Designing a minibinder for a folate-pathway pyrophosphokinase

How can a small protein cover a greasy patch that is ringed by charges? Burying nonpolar side chains is generally favorable, but taking water away from charged ones has a cost. That is the problem at this largely helical site on 2-amino-4-hydroxy-6-hydroxymethyldihydropteridine pyrophosphokinase from Bacteroidota.

The target: MNRTILLLGGNLGDRIANLQKAVELIQEKVGQVLSCSKFYETAPWGNPDQPDFINQALVVDTPLRPVQLMLALLEIEKSIGRIRHEKWGSRLIDIDIIFYNDAIIEVHSLQIPHPRMQKRRFVLVPIAEIAPSWVHPELKQDIGNLLASCEDSLEVRPMSSTAQS

The starting 81-residue minibinder: SREARERRELIDDITLMINFIEKQLGLGDMTKKGVRKLKIFKKQLQVLRAKARAGGSVPVILKAVLDVFNELVEVMREERQ

Predicted complex (target, then binder):
């Protein structure tokens, strides 16, 4: 059994419904979801006409090896596109692997920990909610410390918890 | 042993990649170009699996498997668009 941190994101369609469906499919095809962060909204900097993104972090226990995990996540992204909107398809959701145990993997299409995550508040904020003590295996700092030292000024706002219920 | 475990894991990963490709081909929702590429990747993986089962070098075969994996991910992402 392996422990992974995933980041869900999207800015098209019914964003909350898309992320909720992704969690259902992850439970079915990937493994047990141990924790979900709140949904976080990120306002577009300098481009007010683009839709805001929402992100959610998950802690998941999975029997899948990293290659298998990546393939399963690609299939889930494709599935959601097919269910919701055939023309815009899998663009409705992105599912990124942020951590997988303490592994450091530098395969072109499978980089773990996710590159430059320590420079991005929209990654760090939701993970800090549910796994602040998780140690980055390369940087040797926990997520709480990475967030505290992060120079990214992007506003990342929690959404109302009543919308999740 | 460590090498035997690594060989088993490699063979299992190759098999799962082949099964993934077969599933995608069976859905019938890819472009002709995508289908052609997936059929090539499946054949490459079948050869690599045979080499792994026959006692070939695990690090060498793994490198080749990861090269196919990178191309497979690229095709799947292109088919999203």
């Amino acid at each position: 059994m392996n422990r992974t941190i995933l980041l869900l994101g999207g800015n098209l369609g019914d964003r909350i419904a898309n992320l909720q469906k992704a969690v259902e499919l992850i439970q079915e095809k990937v493994g047990q979801v141990l924790s979900c962060s709140k949904f976080y909204e990120t306002a577009p900097w300098g481009n007010p006409d683009q839709p805001d993104f929402i992100n959610q972090a998950l802690v998941v226990d999975t029997p899948l090896r990293p290659v298998q995990l990546m393939l399963a996540l690609l299939e889930i992204e494709k599935s959601i596109g097919r269910i919701r909107h055939e023309k815009w398809g899998s663009r409705l959701i992105d599912i990124d692997i942020i951590f997988y145990n303490d592994a450091i993997i530098e395969v072109h299409s499978l980089q773990i920990p996710h590159p430059r995550m320590q420079k991005r508040r929209f990654v760090l904020v939701p993970i800090a909610e549910i796994a602040p003590s998780w140690v980055h295996p390369e940087l040797k700092q926990d997520i709480g410390n990475l967030l505290a030292s992060c120079e990214d000024s992007l506003e990342v706002r929690p959404m109302s918890s009543t919308a999740q219920s | 042993s460590r090498e035997a475990r690594e060989r088993r894991e490699l063979i299992d990963d190759i098999t799962l990649m082949i099964n993934f490709i077969e599933k995608q081909l069976g859905l019938g929702d890819m472009t002709k170009k995508g289908v052609r590429k997936l059929k090539i990747f499946k054949k490459q993986l079948q050869v690599l699996r045979a080499k792994a089962r026959a006692g070939g070098s695990v690090p060498v075969i793994l490198k080749a498997v990861l090269d196919v994996f990178n191309e497979l991910v690229e095709v799947m992402r292109e088919e999203r668009q």

All structures and binding changes here are computed rather than measured, coming from a model that judges predicted interfaces. Mutations are always in the binder. Each variant is made from and compared with the template, meaning the best design so far.

Q: What does L16D/M76G do to the starting design? L16, in helix 1, rests against target Q68, while M76, in helix 3, only grazes target L74 and K78.

A: Predicted binding is about the same, so the template stays. D16 keeps the contact with target Q68 and adds a hydrogen bond, while G76 has no lasting partner. Either both mutations are tolerated or their effects cancel.

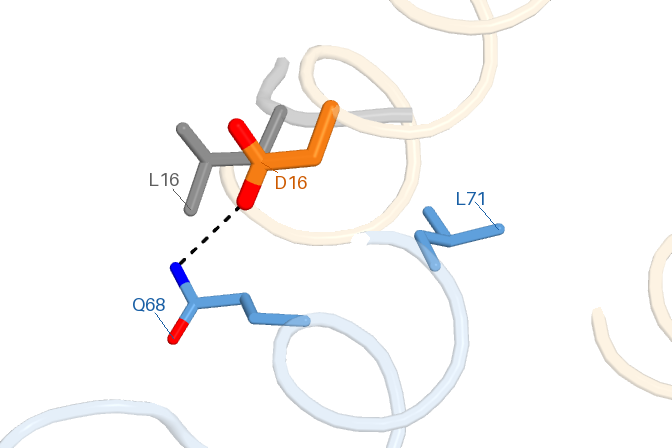
L16D with target Q68 and L71, showing the old side chain in gray, the new one in orange and target residues in blue. Only one of the repeated predictions is pictured each time, with dashes for its possible hydrogen bonds; the discussion ignores those that don't recur across predictions.

Q: How does N70V fare? N70, in helix 3, lies against target loop residues H108 and S109, hydrogen bonding to the serine's backbone and side chain.

A: It underperforms in silico and is dropped. V70 touches target V107 and H108, but its side chain cannot form hydrogen bonds, and binder V73 also loses contact with target S109. A looser hold on this loop is the likely cost.

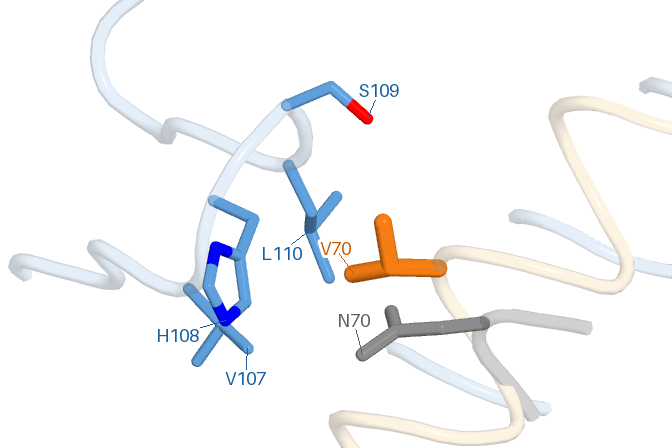
N70V beside target V107, H108, S109 and L110.

Q: What about D29E/N70Y/R77S? D29, in a binder loop, forms salt bridges with target K78 and R82. In helix 3, N70 hydrogen bonds to target S109, and R77 brushes target M70 and L74.

A: This is a far poorer predicted binder and is set aside. Y70 meets target S109 without the hydrogen bonds, E29 keeps its salt bridge only to target K78, and S77 hardly reaches the target. Lost bonding to the serine may again contribute, though no single mutation can be blamed.

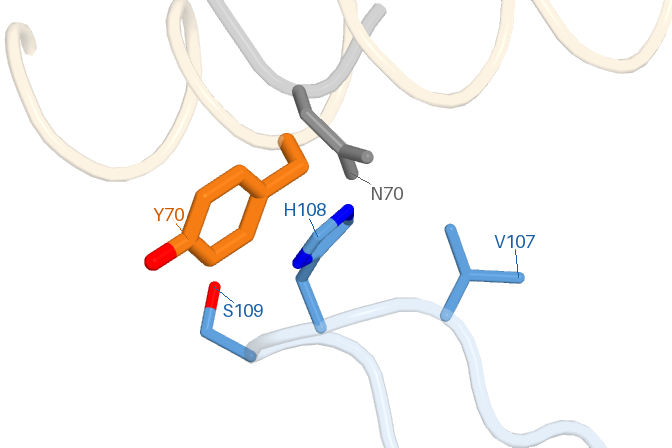
N70Y with target V107, H108 and S109.

Q: What happens with D13L/N70V/R80M? D13, in helix 1, pairs with target R65, and N70 bonds to target S109. R80, at the end of helix 3, forms salt bridges with target E77 and D94 and hydrogen bonds to the target backbone at S90 and I93.

A: The variant is predicted to bind better and becomes the template. L13 contacts target V67, and V70 contacts target H108. M80 lies along target E77, K78 and R82, with a backbone hydrogen bond to the last. Since N70V alone is unfavorable, the gain probably comes from the other mutations or the combination, perhaps because nonpolar side chains are cheaper to bury than charges.

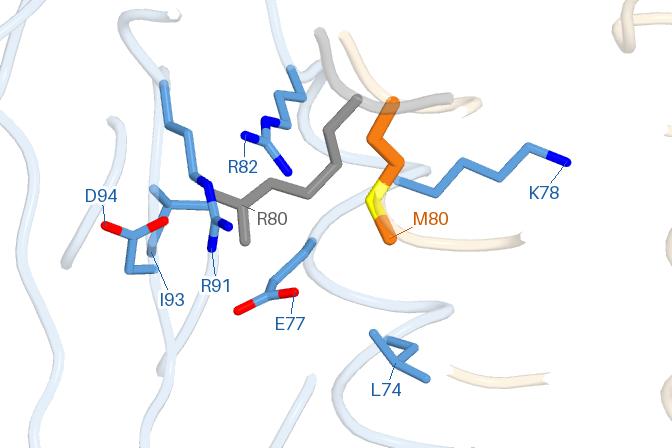
R80M among target residues including L74, E77, K78, R82 and D94.

Q: What is the effect of L16Y? The leucine in helix 1 still leans on target Q68.

A: It outperforms the template in silico and is carried forward. Y16 spans target Q68 and L71, and binder L72 now meets that leucine too. The larger aromatic side chain seems to extend coverage from the polar rim onto the nonpolar patch.

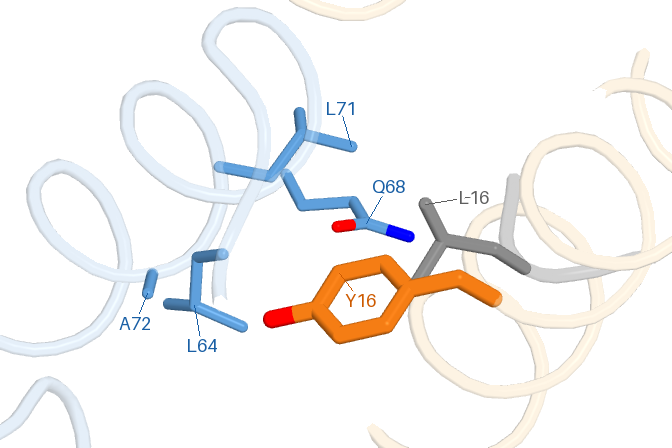
L16Y with target L64, Q68, L71 and A72.

Q: How does L66D compare? In this template L66, in helix 3, makes only glancing contact with target V67.

A: Binding is predicted to be weaker, so leucine stays. D66 finds no steady partner, and the contacts do little to explain the result. A carboxylate near nonpolar surface may lose water without compensation.

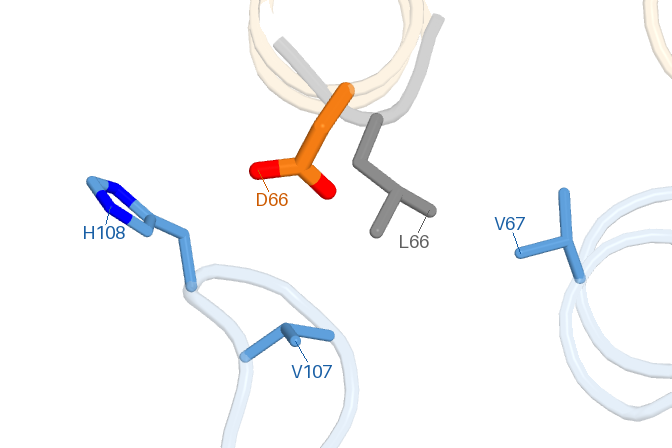
L66D near target V67, V107 and H108.

Q: What follows from F20N/M76G? F20, in helix 1, sits against target L71, and M76 skims target L74 and K78.

A: The pair is far inferior by the score and is not kept. N20 only brushes target L71 and E75, and G76 makes no stable contact. Shrinking both side chains may leave too little bulk over the target helix. M76G was part of a neutral variant earlier, but that does not show that F20N alone is responsible.

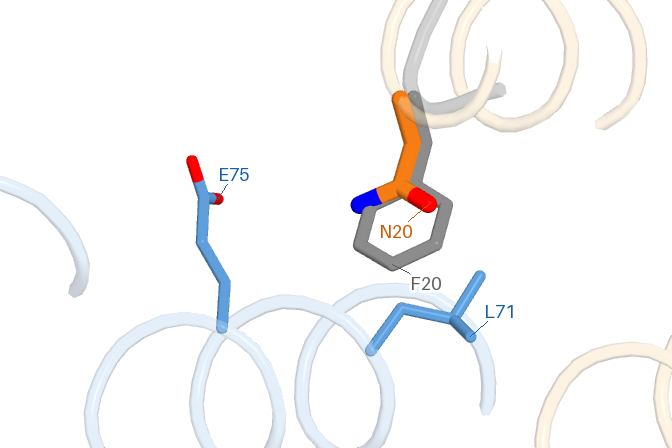
F20N with target L71 and E75.

Q: And E9L/L27V/F69Y? In helix 1, E9 has a salt bridge and a backbone hydrogen bond to target R65, while L27 grazes target K78 and R82. F69, in helix 3, nestles among target V67, M70, L71, V107 and L110.

A: This variant is predicted to bind worse, and the template stands. L9 touches target R65 without a charge pair, and V27 remains peripheral. Y69 keeps most of the ring's contacts and hydrogen bonds to the backbone of target S109. The lost salt bridge or the cost of burying a hydroxyl could be responsible.

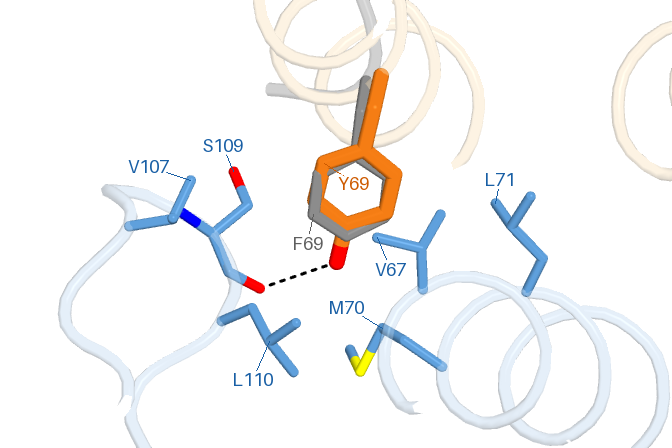
F69Y amid target V67, M70, L71, V107, S109 and L110.

Q: Where does D12F/F20I/L72F land? D12, in helix 1, lightly touches target R65 and Q68. F20 and helix 3's L72 both press on target L71.

A: It underperforms by a wide margin in silico and is discarded. F12 reaches target Q68, I20 contacts target L71 and E75, and F72 stays on target L71, so the contacts offer no clear explanation. The reshaped side chains may fit poorly together, and β-branched isoleucine may be awkward here.

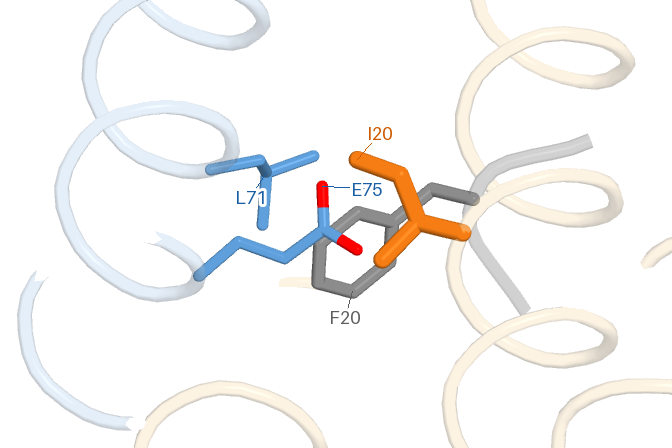
F20I beside target L71 and E75.

Q: What comes of L13D/K23R, both in helix 1? L13 touches target V67. K23 forms a salt bridge with target E75 but also sits near the like charge of target K29.

A: The pair is predicted to bind more tightly and gives the new template. The restored D13 forms a salt bridge with target R65 and a hydrogen bond with target Q68, while R23 keeps the bridge to target E75. Binder M17 gains contact with target V67 and L71, and binder F20 with target E75. Polar pairing at the rim may seat the helix better, though the mutations' shares cannot be separated.

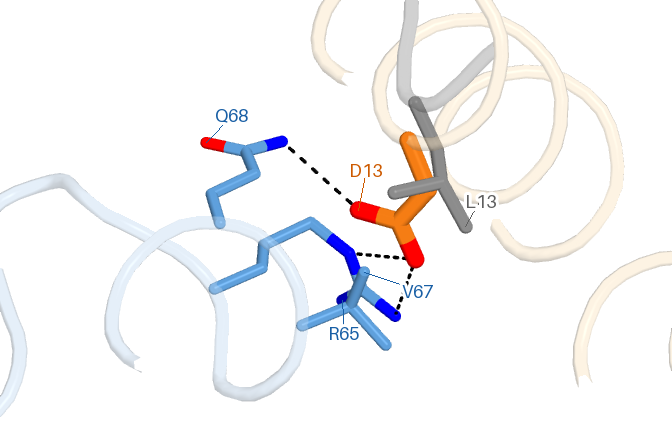
L13D with target R65, V67 and Q68.

Q: How does R23T/M80L perform? R23 pairs with target E75. M80 now lies against target L74, E77, K78 and S90, with a backbone hydrogen bond to the serine.

A: The score is essentially unchanged, and so is the template. T23 scarcely reaches target E75, and L80 retains only target K78. The thinner contacts do not account for the tie, which suggests that neither arginine nor methionine is indispensable.

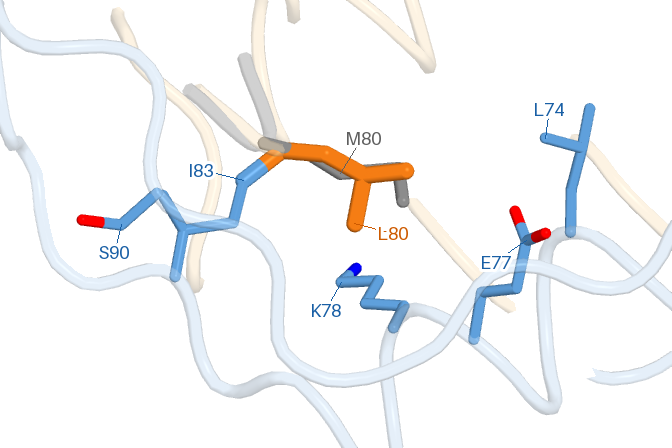
M80L with target L74, E77, K78, I83 and S90.

Q: What does Q24M do? Q24, in helix 1, hydrogen bonds to target E75 and K78.

A: It is level with the template in silico and is not adopted. M24 rests on the same residues, and binder L27 gains contact with target K78 and R82. Packing along these long side chains may compensate for the lost hydrogen bonds.

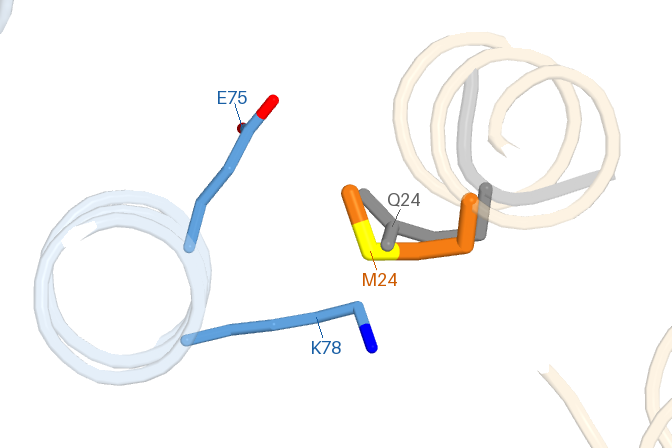
Q24M beside target E75 and K78.

Q: What about V73L? V73, in helix 3, contacts target L74 and S109.

A: Predicted binding hardly moves, so valine stays. L73 keeps target S109 and trades target L74 for M70, while binder L72 loses target L71. The extra carbon appears to redistribute packing without improving it.

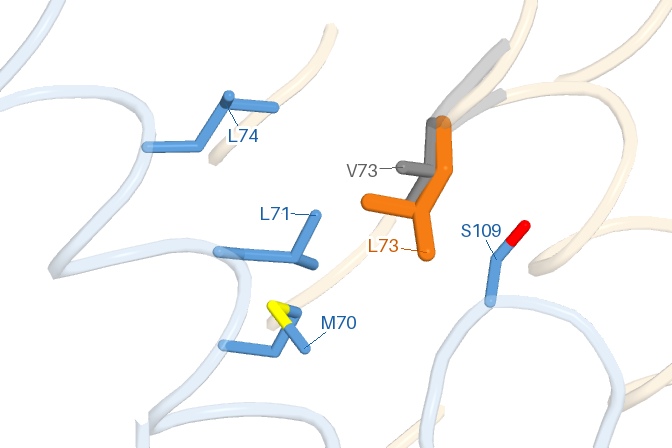
V73L with target M70, L71, L74 and S109.

Q: How does Q24H/V73Q/M80W fare? Q24 bonds to target E75 and K78, V73 touches target L74 and S109, and M80 lies among target L74, E77, K78 and S90.

A: The result is a poorer predicted binder, which is dropped. H24 bonds only to target E75. Q73 hydrogen bonds to target S109 but leaves target L74, and W80 lies on target L74, E75 and K78. Binder D29 also loses its salt bridge. Disrupted polar pairing around target K78 is one plausible cause, and reduced nonpolar packing at binder position 73 is another.

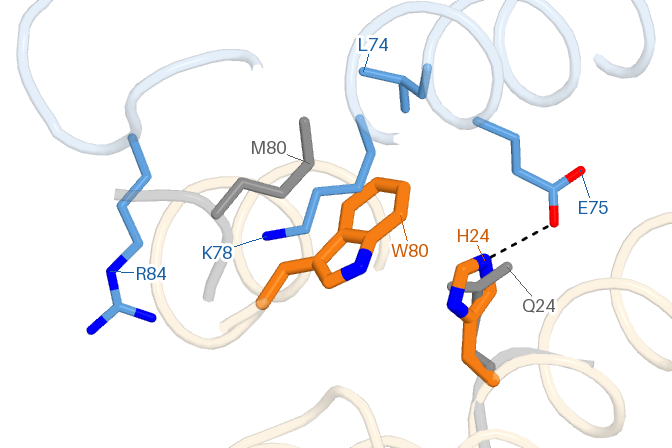
M80W and Q24H with target L74, E75, K78 and R84, the old binder overlaid on the new pose.

Q: What happens with V70L? V70 sits against H108 in the target loop.

A: The two designs are comparable by the score, and valine is retained. L70 touches the same histidine, while binder F69 loses target L110. The longer side chain seems to find nothing more to cover.

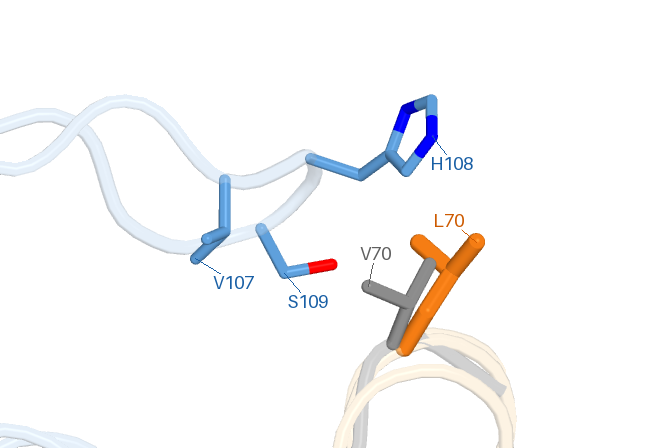
V70L near target V107, H108 and S109.

Q: And L72K/R77M, both in helix 3? L72 rests on target L71, while R77 skims target M70, L74 and S109.

A: This variant is predicted to bind more weakly and is not kept. K72 only grazes target L71, and M77 has no steady partner. Binder F69 also loses target L110, and binder M80 loses target E77. A charge beside the nonpolar patch is a plausible cause, although L72K is not tested alone.

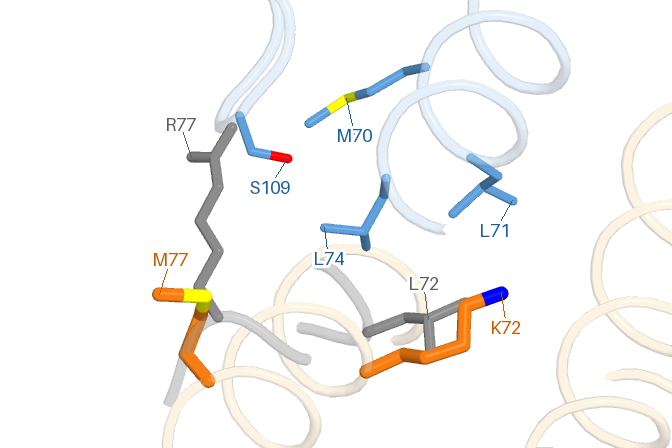
R77M and L72K with target M70, L71, L74 and S109.

Q: What does F20N do by itself? In this template, F20 lies against target L71 and E75.

A: It is predicted to bind about as well as the template, which stays. N20 keeps contact with target L71 and hydrogen bonds to target E75, as binder Q24 loses its own bond to that glutamate. The ring therefore seems dispensable here. The large drop with F20N/M76G may reflect the combination or the earlier template.

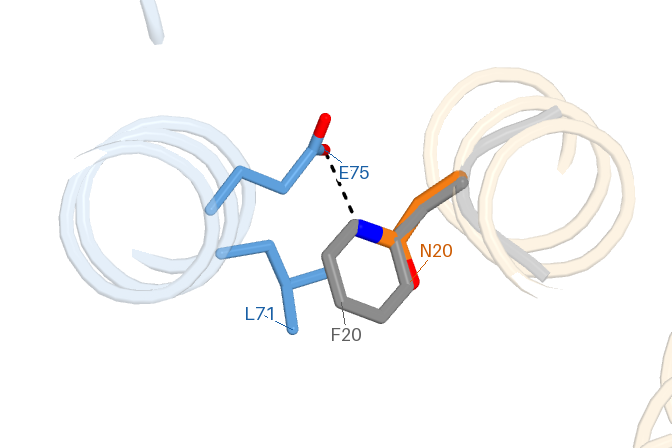
F20N alongside target L71 and E75.

Q: How does D29E alone compare? D29, in the binder loop, now forms a salt bridge with target K78.

A: There is no appreciable change in silico, so aspartate stays. E29 bridges to both target K78 and R82. An extra salt bridge at the rim may be worth little when water competes and a longer side chain must be held still.

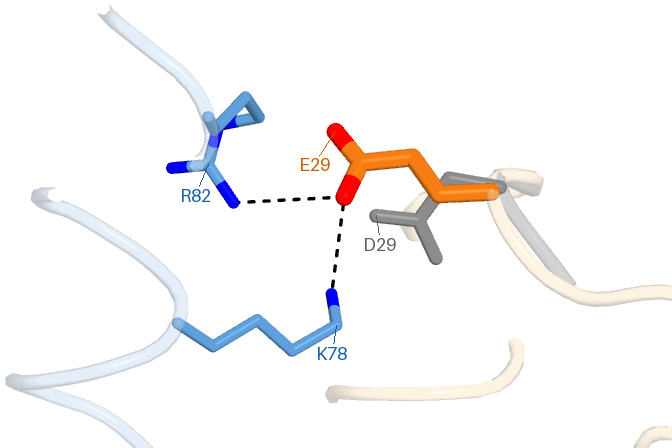
D29E with target K78 and R82.

The best design overall is the template produced by L13D/K23R, a far better predicted binder than the start, with a confidently modelled interface. Because position 13 returns to aspartate, its net mutations are L16Y/K23R/N70V/R80M.

The final sequence: SREARERRELIDDITYMINFIERQLGLGDMTKKGVRKLKIFKKQLQVLRAKARAGGSVPVILKAVLDVFVELVEVMREEMQ

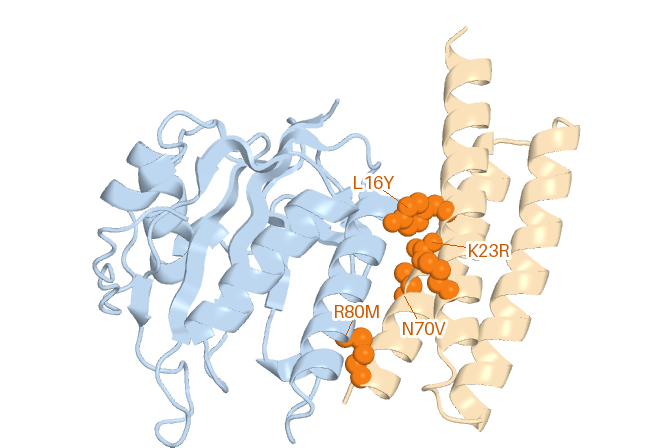
The whole final complex, with the target in pale blue, the binder in pale orange and side chains that differ from the start as orange spheres.

The predictions favor a nonpolar face over target V67, M70, L71 and L74, supplied by binder M17, F20, F69, L72 and V73. Tyrosine at binder position 16, spanning target Q68 and L71, is the one improvement isolated by a single mutation. Position 73 accepts valine or leucine, and position 20 accepts asparagine in the final template. Methionine suits position 80, with leucine tolerated alongside R23T.

Around that face, the favored design matches charges: binder E9 and D13 with target R65, binder R23 with target E75, and an acid at binder position 29 with target K78. Binder position 24 can either hydrogen bond or pack. At position 70, valine and leucine are comparable, but asparagine's bonding to target S109 is preferred over valine in their only direct comparison, so a mutation carried forward is not necessarily helpful.

The predictions disfavor aspartate at binder position 66. With less certainty about individual causes, they also disfavor combinations that put a charge at 72, strip bulk from both 20 and 76, reshape the side chains around target L71, or give up polar pairing with target R65 or K78 without a compensating gain.